# Reshaping a nanobody against an Ada metal-binding domain-containing protein

Our target was an Ada metal-binding domain-containing protein from Actinomycetes.

Target sequence: MIPSREVCLRAVASRDARFDGEFFTAVATTGIYCRPSCPALTPRPENTAFYPTAAAAQDAGFRACRRCRPDTVPGSAAWDVRADT

Starting nanobody, numbered sequentially along the chain: EVQLVESGGGLVQPGGSLRLSCAASGSISSMTVEAWYRQAPGKGRELVAGIDSGGYTDYADSVKGRFTISRDNAKNTLYLQMNSLRPEDTAVYYCAFLKLNYGTGTFKRYWGQGTLVTVSS

The predicted pose of the binder on its target:
Amino acid sequence: MIPSREVCLRAVASRDARFDGEFFTAVATTGIYCRPSCPALTPRPENTAFYPTAAAAQDAGFRACRRCRPDTVPGSAAWDVRADT
Amino acid sequence: EVQLVESGGGLVQPGGSLRLSCAASGSISSMTVEAWYRQAPGKGRELVAGIDSGGYTDYADSVKGRFTISRDNAKNTLYLQMNSLRPEDTAVYYCAFLKLNYGTGTFKRYWGQGTLVTVSS
């Protein structure tokens, strides 16, 4: 179960990496989903949805962000690659 | 109920232009995002362009600088201006209106029937 929408929005606004892997952020105008800490992520609330897993986001028609690689396994080398910008 | 009707598709030569229209009717005031998707033969449906309720727009990398999404709120019509068309733009184009369900935190998509765009000499 993911946090409330309010908590998710606050986590994304602060780029709180403690939530990475707990939920995934989908942006309707780009068709992309991201991890909460993604540095490129500045979503508008009205075009943002939250999913409990990468699979759920993919089933909803969103594709993985190339920058934060939310489609990788948490703890893997690919997941640990940081996107600093 | 929501009804979306696309028009403006057709056959066009490479380098040509087309303007797609999506006339929307029904209970559309709660929609937060309006978008164009396309589906080429044998491919999945992909987002091409989106516009949100505040007028913010975004585009797939493959169409940036060539396609423009716009909306006429008085006519409840969504447009896609497609310039400098290429054979790889050949697809069925769908408009979609998206409603954010605040209870589930997810989007529901409402689809039109699609309009075929063929770019061929």
């Amino acid at each position: 179960m993911i946090p409330s929408r309010e908590v998710c929005l606050r986590a994304v606004a602060s780029r709180d990496a403690r939530f990475d892997g707990e939920f995934f952020t989908a942006v309707a105008t780009t068709g992309i989903y991201c991890r909460p800490s993604c540095p490129a992520l500045t979503p508008r609330p009205e075009n943002t949805a939250f999913y409990p897993t990468a699979a759920a986001a993919q089933d909803a028609g969103f594709r993985a962000c190339r920058r934060c690689r939310p489609d990788t396994v948490p703890g893997s080398a690919a997941w640990d690659v940081r996107a600093d910008t | 109920e929501v009804q979306l009707v696309e028009s403006g598709g057709g056959l066009v030569q490479p380098g040509g232009s087309l303007r797609l229209s999506c006339a929307a009717s029904g209970s559309i005031s709660s929609m937060t995002v309006e978008a164009w998707y396309r589906q080429a033969p044998g491919k999945g449906r992909e987002l091409v362009a989106g516009i949100d309720s505040g007028g913010y727009t975004d585009y797939a990398d493959s169409v940036k600088g060539r396609f423009t999404i716009s909306r006429d709120n008085a006519k409840n019509t969504l447009y896609l201006q497609m310039n400098s068309l290429r054979p790889e733009d050949t697809a069925v184009y769908y408009c979609a209106f998206l409603k954010l369900n605040y209870g589930t935190g997810t989007f529901k998509r409402y689809w039109g029937q699609g309009t075929l765009v063929t770019v061929s000499s």

Every structure and binding outcome here was computed, and none was measured.

## 1. D52I

We begin in CDR2, where Asp52 formed a salt bridge with target Arg44 and a hydrogen bond with Asn47, despite the like-charged Glu46 nearby. Isoleucine was predicted to be strongly deleterious, leaving the starting design as the incumbent. The candidate could not be placed reliably, perhaps because a hydrocarbon side chain can supply neither polar interaction.

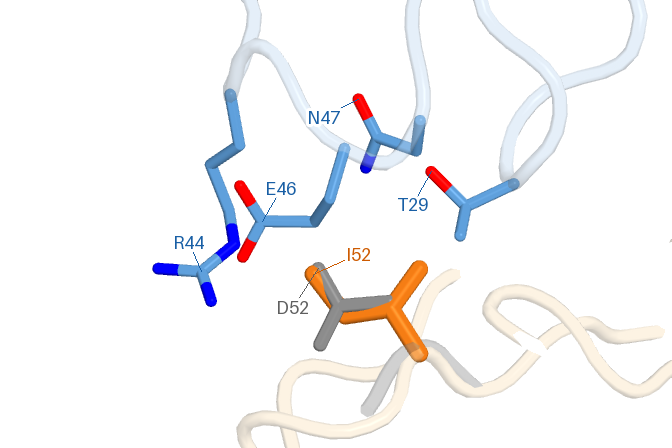
D52I laid onto the earlier pose near target Arg44, Glu46 and Asn47, with the old side chain gray, the new one orange and target residues blue. In every panel, a dashed line is a polar contact in that particular model; the text counts only contacts that most of the models share.

## 2. G50K/G54S/Y56T

In the same loop, Gly50 grazed target Thr29, Gly54 grazed Arg44, and Tyr56 rested against Arg44. This candidate was predicted to bind worse. With its pose uncertain, we cannot single out a mutation.

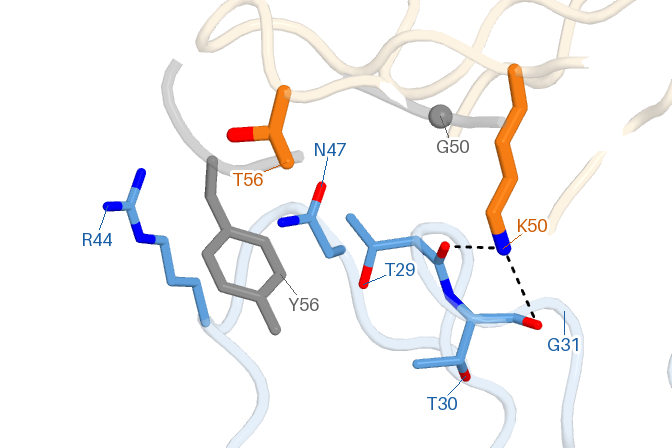
G50K and Y56T near target Thr29, Thr30 and Arg44.

## 3. G50Y/Y56T/F107M

Here Gly50 and Tyr56 changed along with CDR3's Phe107, which lay against target Ala28, Asn47, Thr48 and Ala49. The combination was predicted to be strongly deleterious. No dependable pose emerged; crowding at 50 and the loss of either original ring are all possible causes.

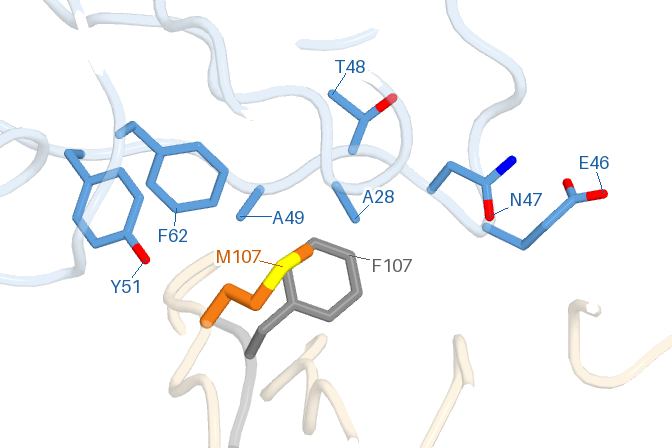
F107M among target Ala28, Asn47, Thr48 and Ala49.

## 4. L100W

Leu100, in CDR3, touched target Arg5. With tryptophan, the nanobody was predicted to bind worse. Its placement was unresolved, so poor accommodation of the large ring is only a guess.

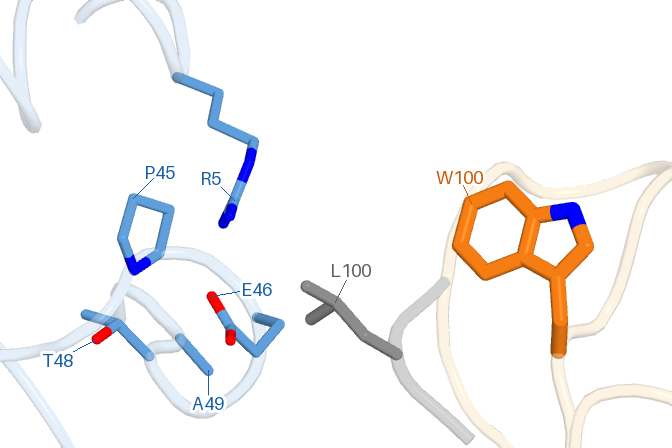
L100W laid onto the earlier pose near target Arg5, Glu46 and Ala49.

## 5. G105S

Gly105 of CDR3 made a backbone-to-backbone hydrogen bond with Phe50, in a target strand. Serine was predicted to be beneficial, and this candidate became the incumbent. The bond survived, and serine also nestled against Phe50, plausibly adding contact while restraining the loop.

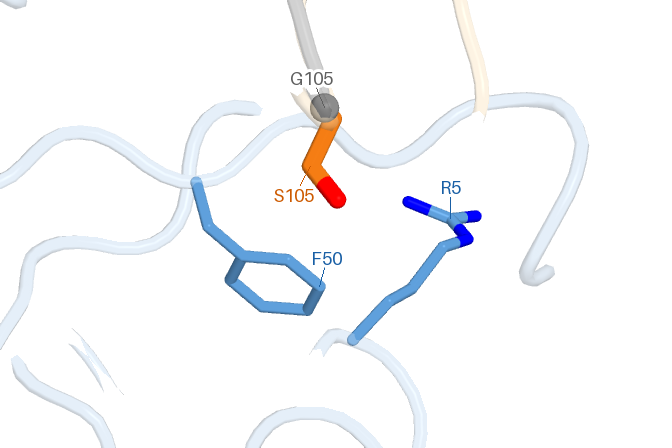
G105S beside target Arg5 and Phe50.

## 6. V33I/D58H/T106Q

Now consider three loops at once. Val33 in CDR1 touched target Ala28, Thr29 and Asn47; Asp58 in CDR2 touched Thr29 and Thr30; Thr106 in CDR3 touched Tyr51. The candidate was predicted to bind worse.

His58 and Gln106 kept their predecessors' partners, but Ile33 retained only Ala28. Binder Thr32 lost its hydrogen bond to the target's Glu46 backbone, and Tyr56 left Arg44. Those losses may have outweighed new CDR3 contacts with target Ala49, Tyr51 and Phe62.

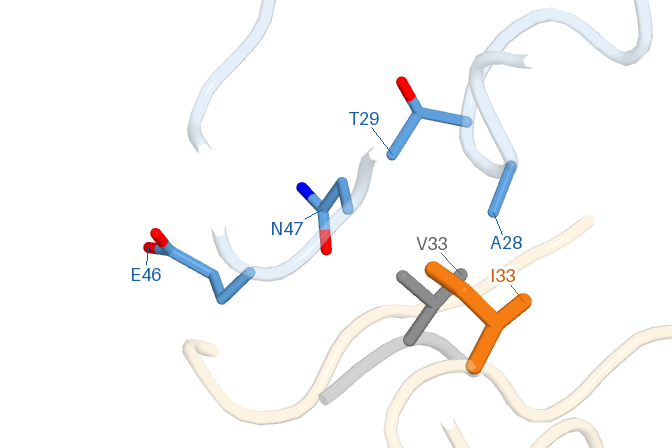
V33I near target Ala28, Thr29 and Asn47.

## 7. D58H/T106Q/R109G

The same mutations at Asp58 and Thr106 came with a change to CDR3's Arg109, which hydrogen-bonded to the target's Ala60 backbone. This set was predicted to be beneficial, and all three mutations entered the incumbent.

His58 touched target Thr29, Gln106 stayed against Tyr51, and Gly109 had no lasting partner. Binder Leu100 reached Ala49, and the Phe107 backbone bonded to Tyr51. In CDR1, Thr32 traded its Glu46 bond for contact with Asn47, while Val33 lost Thr29 and Asn47. CDR3 may have settled better along the strand, though no single mutation can take the credit.

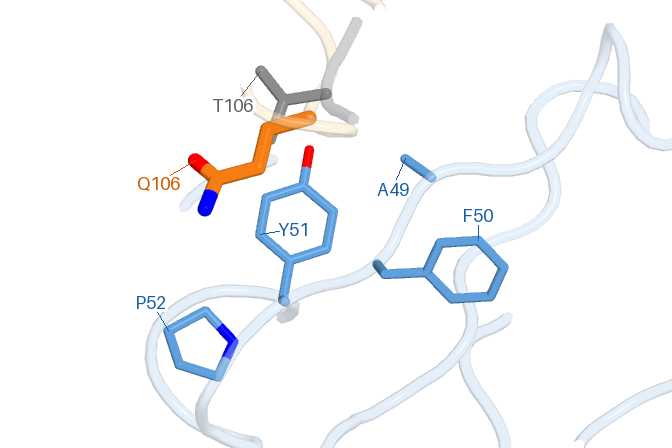
T106Q beside target Phe50, Tyr51 and Pro52.

## 8. S105A

Binder Ser105 lay against target Phe50 and bonded to its backbone. Alanine was predicted to be deleterious. It kept both interactions and even reached Arg5, so the contacts do not explain the result, although the comparison suggests that the hydroxyl mattered.

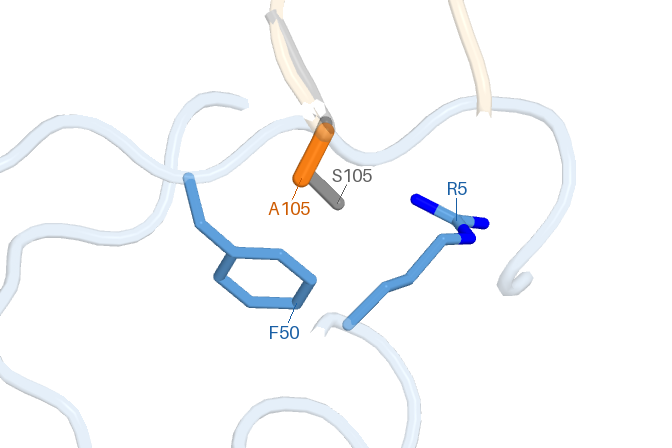
S105A next to target Arg5 and Phe50.

## 9. V33I

By now, binder Val33 touched only target Ala28. With isoleucine, the candidate was predicted to bind better and became the incumbent. The extra carbon apparently bridged the gap to Thr29 while preserving contact with Ala28. Recall that this mutation was also in candidate 6: a group's outcome need not be the verdict on each member.

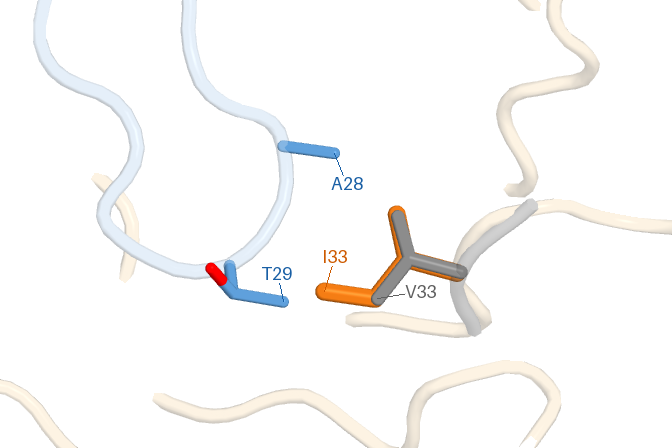
V33I beside target Ala28 and Thr29.

## 10. I33Y

Binder Ile33 spanned target Ala28 and Thr29. Tyrosine there was predicted to bind much worse. The partners were unchanged and offer no explanation; perhaps this spot suited a compact aliphatic group better than a long, rigid ring.

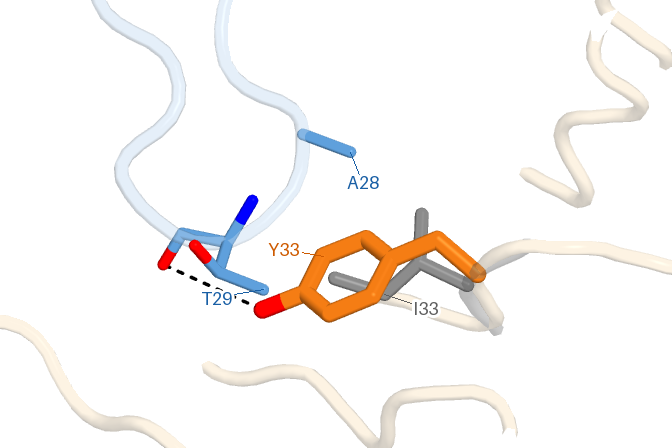
I33Y near target Ala28 and Thr29.

## 11. L100F

In the incumbent, Leu100 sat against target Glu46 and Ala49. Phenylalanine was predicted to be strongly deleterious. It kept Ala49 but exchanged Glu46 for Arg5, which binder Tyr102 no longer touched. Together with the tryptophan result, this suggests that aromatic bulk fitted poorly here.

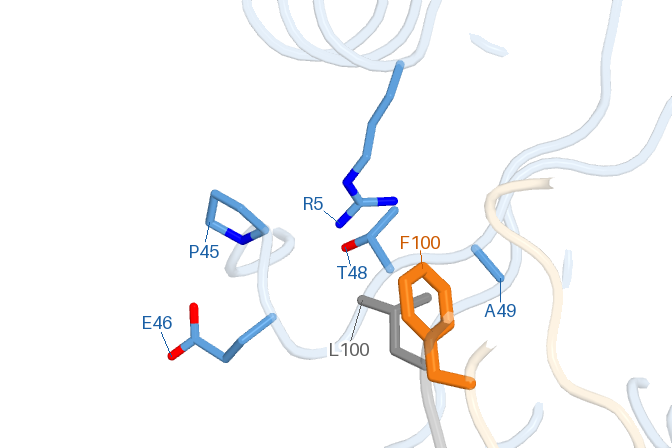
L100F among target Arg5, Glu46 and Ala49.

## 12. F107L

Binder Phe107 now contacted target Ala28, Thr48, Ala49 and Phe62, with its backbone bonded to Tyr51. The leucine candidate was predicted to bind worse. Leucine kept that bond and its contacts with Ala28 and Phe62, but lost Thr48 and Ala49. Although binder Leu100 picked up Thr48, the smaller side chain probably left this largely nonpolar patch underfilled.

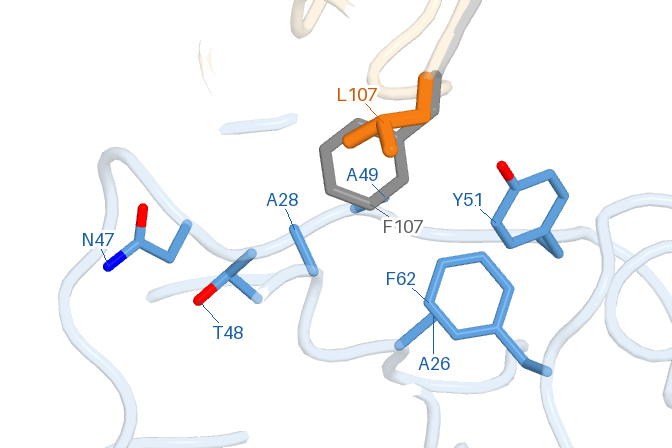
F107L near target Ala28, Thr48, Ala49 and Phe62.

## 13. I33T/Y102N/T104A

Ile33 touched target Ala28 and Thr29, while in CDR3, Tyr102 leaned on Arg5 and Thr104 brushed Phe50. Together, these mutations were predicted to be strongly deleterious.

Thr33 kept the same partners, Asn102 had no stable contact, and Ala104 only skimmed Arg5. Binder Leu100 lost Glu46 and Ala49, and Ser105 no longer lay against Phe50. A looser CDR3 may have outweighed gains elsewhere, including a salt bridge from binder Asp52 to Arg44.

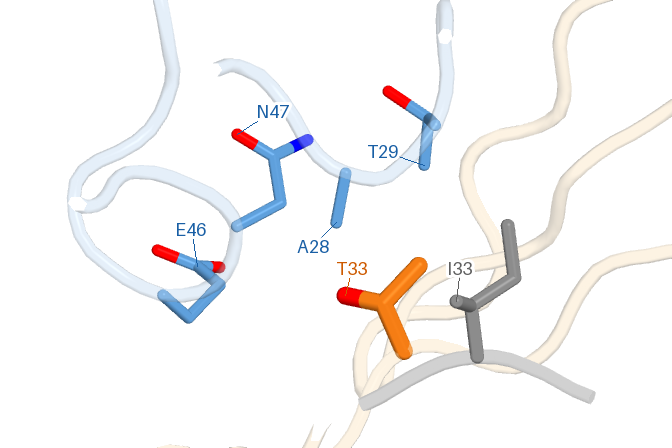
I33T near target Ala28, Thr29 and Asn47.

## 14. S105T

We return to binder Ser105, against target Phe50. Threonine was predicted to bind much worse. It added contacts with target Ile2 and Arg5 and a further hydrogen bond to the Phe50 backbone. But look at its neighbors: Leu100 lost Glu46 and Ala49, and Tyr102 lost Arg5. The branched side chain may have gained its own contacts by displacing the loop.

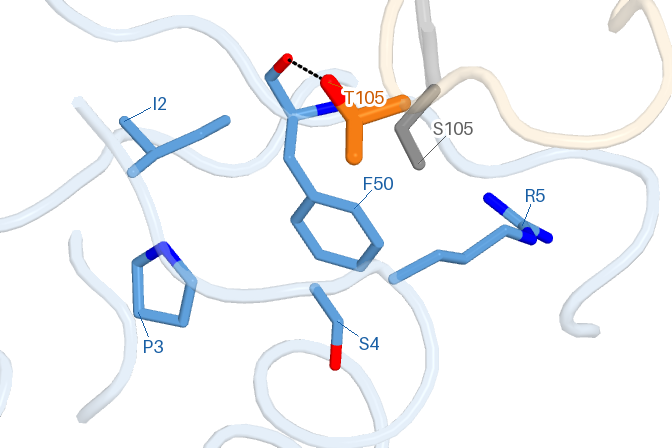
S105T beside target Ile2, Arg5 and Phe50.

## 15. S105D

This candidate put a negative charge in place of Ser105, the binder's partner for target Phe50. The mutation was predicted to be neutral, so serine stayed. Aspartate kept the backbone bond and formed a salt bridge with Arg5, but no longer lay against Phe50. That loss, or the cost of shedding water from charged groups, may have offset the gain.

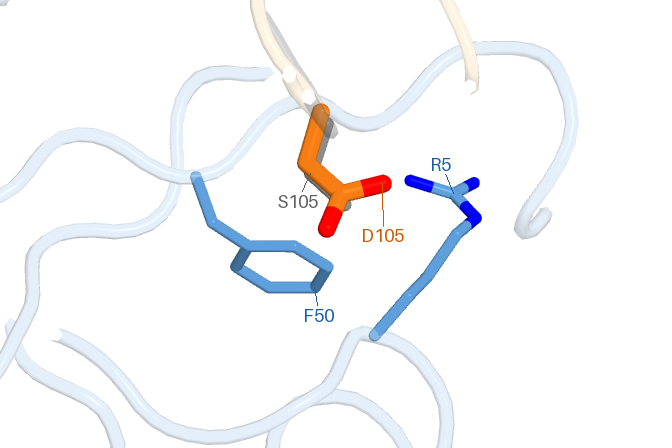
S105D next to target Arg5 and Phe50.

## 16. Y102N

Binder Tyr102 rested on Arg5, in a target helix. Asparagine was predicted to be neutral, and the incumbent stood. It made only glancing contact with Arg5, suggesting that the ring contributed little. Candidate 13's decline therefore probably involved its other mutations, alone or in combination with this one.

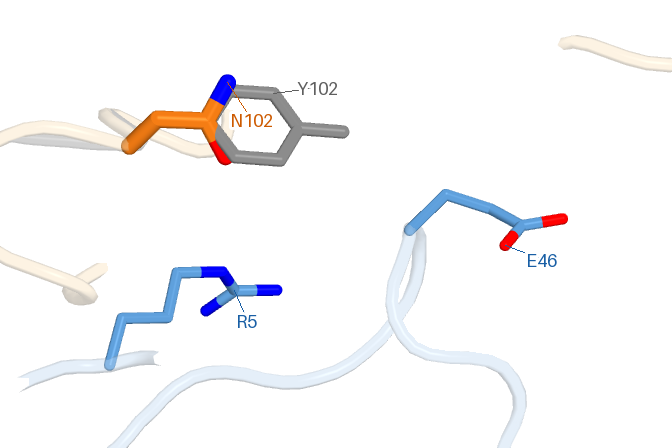
Y102N near target Arg5 and Glu46.

## 17. L100K

Binder Leu100 lay against target Glu46 and Ala49. Lysine was predicted to be strongly deleterious, and the complex could not be modelled with confidence. Despite the nearby glutamate, a positive charge may have been unwelcome beside nonpolar Ala49 and positively charged Arg5.

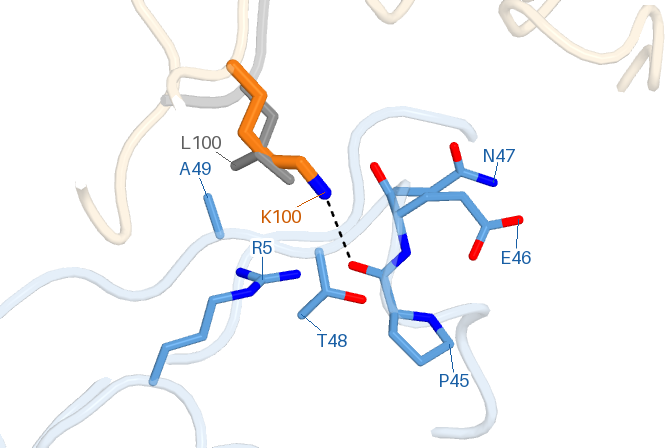
L100K among target Arg5, Glu46 and Ala49.

## 18. F107Y

This mutation added a hydroxyl to Phe107, the binder's ring against target Ala28, Thr48, Ala49 and Phe62. The candidate was predicted to bind much worse. Tyrosine hydrogen-bonded to the target's Asn47 backbone but lost Thr48, while binder Leu100 shifted from Glu46 to Asn47. Accommodating the hydroxyl may have disturbed a close fit, and the new bond evidently did not compensate.

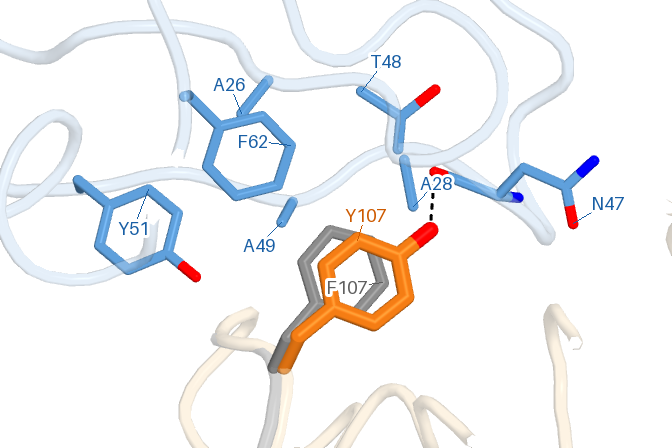
F107Y near target Asn47, Thr48, Ala49 and Phe62.

## What this target wants

The best design was candidate 9, carrying V33I/D58H/G105S/T106Q/R109G. It had a confidently modelled interface and was predicted to bind far better than the starting nanobody.

Final sequence: EVQLVESGGGLVQPGGSLRLSCAASGSISSMTIEAWYRQAPGKGRELVAGIDSGGYTHYADSVKGRFTISRDNAKNTLYLQMNSLRPEDTAVYYCAFLKLNYGTSQFKGYWGQGTLVTVSS

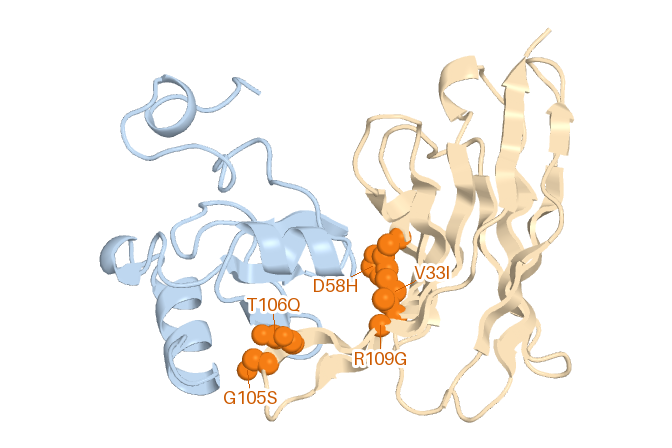
The whole final complex, with the target pale blue, the binder pale orange and side chains that differ from the start as orange spheres.

The predictions favor a CDR3 laid along the target's Thr48–Tyr51 strand, with backbone hydrogen bonds from binder positions 105 and 107. They prefer phenylalanine at 107, leucine at 100, and a small, unbranched polar residue at 105, either serine or aspartate. In CDR1, they favor aliphatic isoleucine at 33, against target Ala28 and Thr29. Position 102 appears more forgiving.

His58, Gln106 and Gly109 were favored only as a set. The framework also took part, untested by mutation: binder Glu46 formed a salt bridge with target Arg63, Arg45 bonded to the Asp59 backbone, Leu47 touched Thr30 and Gly31, and Trp111 touched Gly61.

The predictions argue against tyrosine at 33, aromatics or lysine at 100, alanine or threonine at 105, and leucine or tyrosine at 107. They also disfavored isoleucine for Asp52 in the starting design, although Asp52 was not among the final contacts. Above all, they favor preserving the fit of the whole loop, since an added hydrogen bond or salt bridge did not reliably improve predicted binding.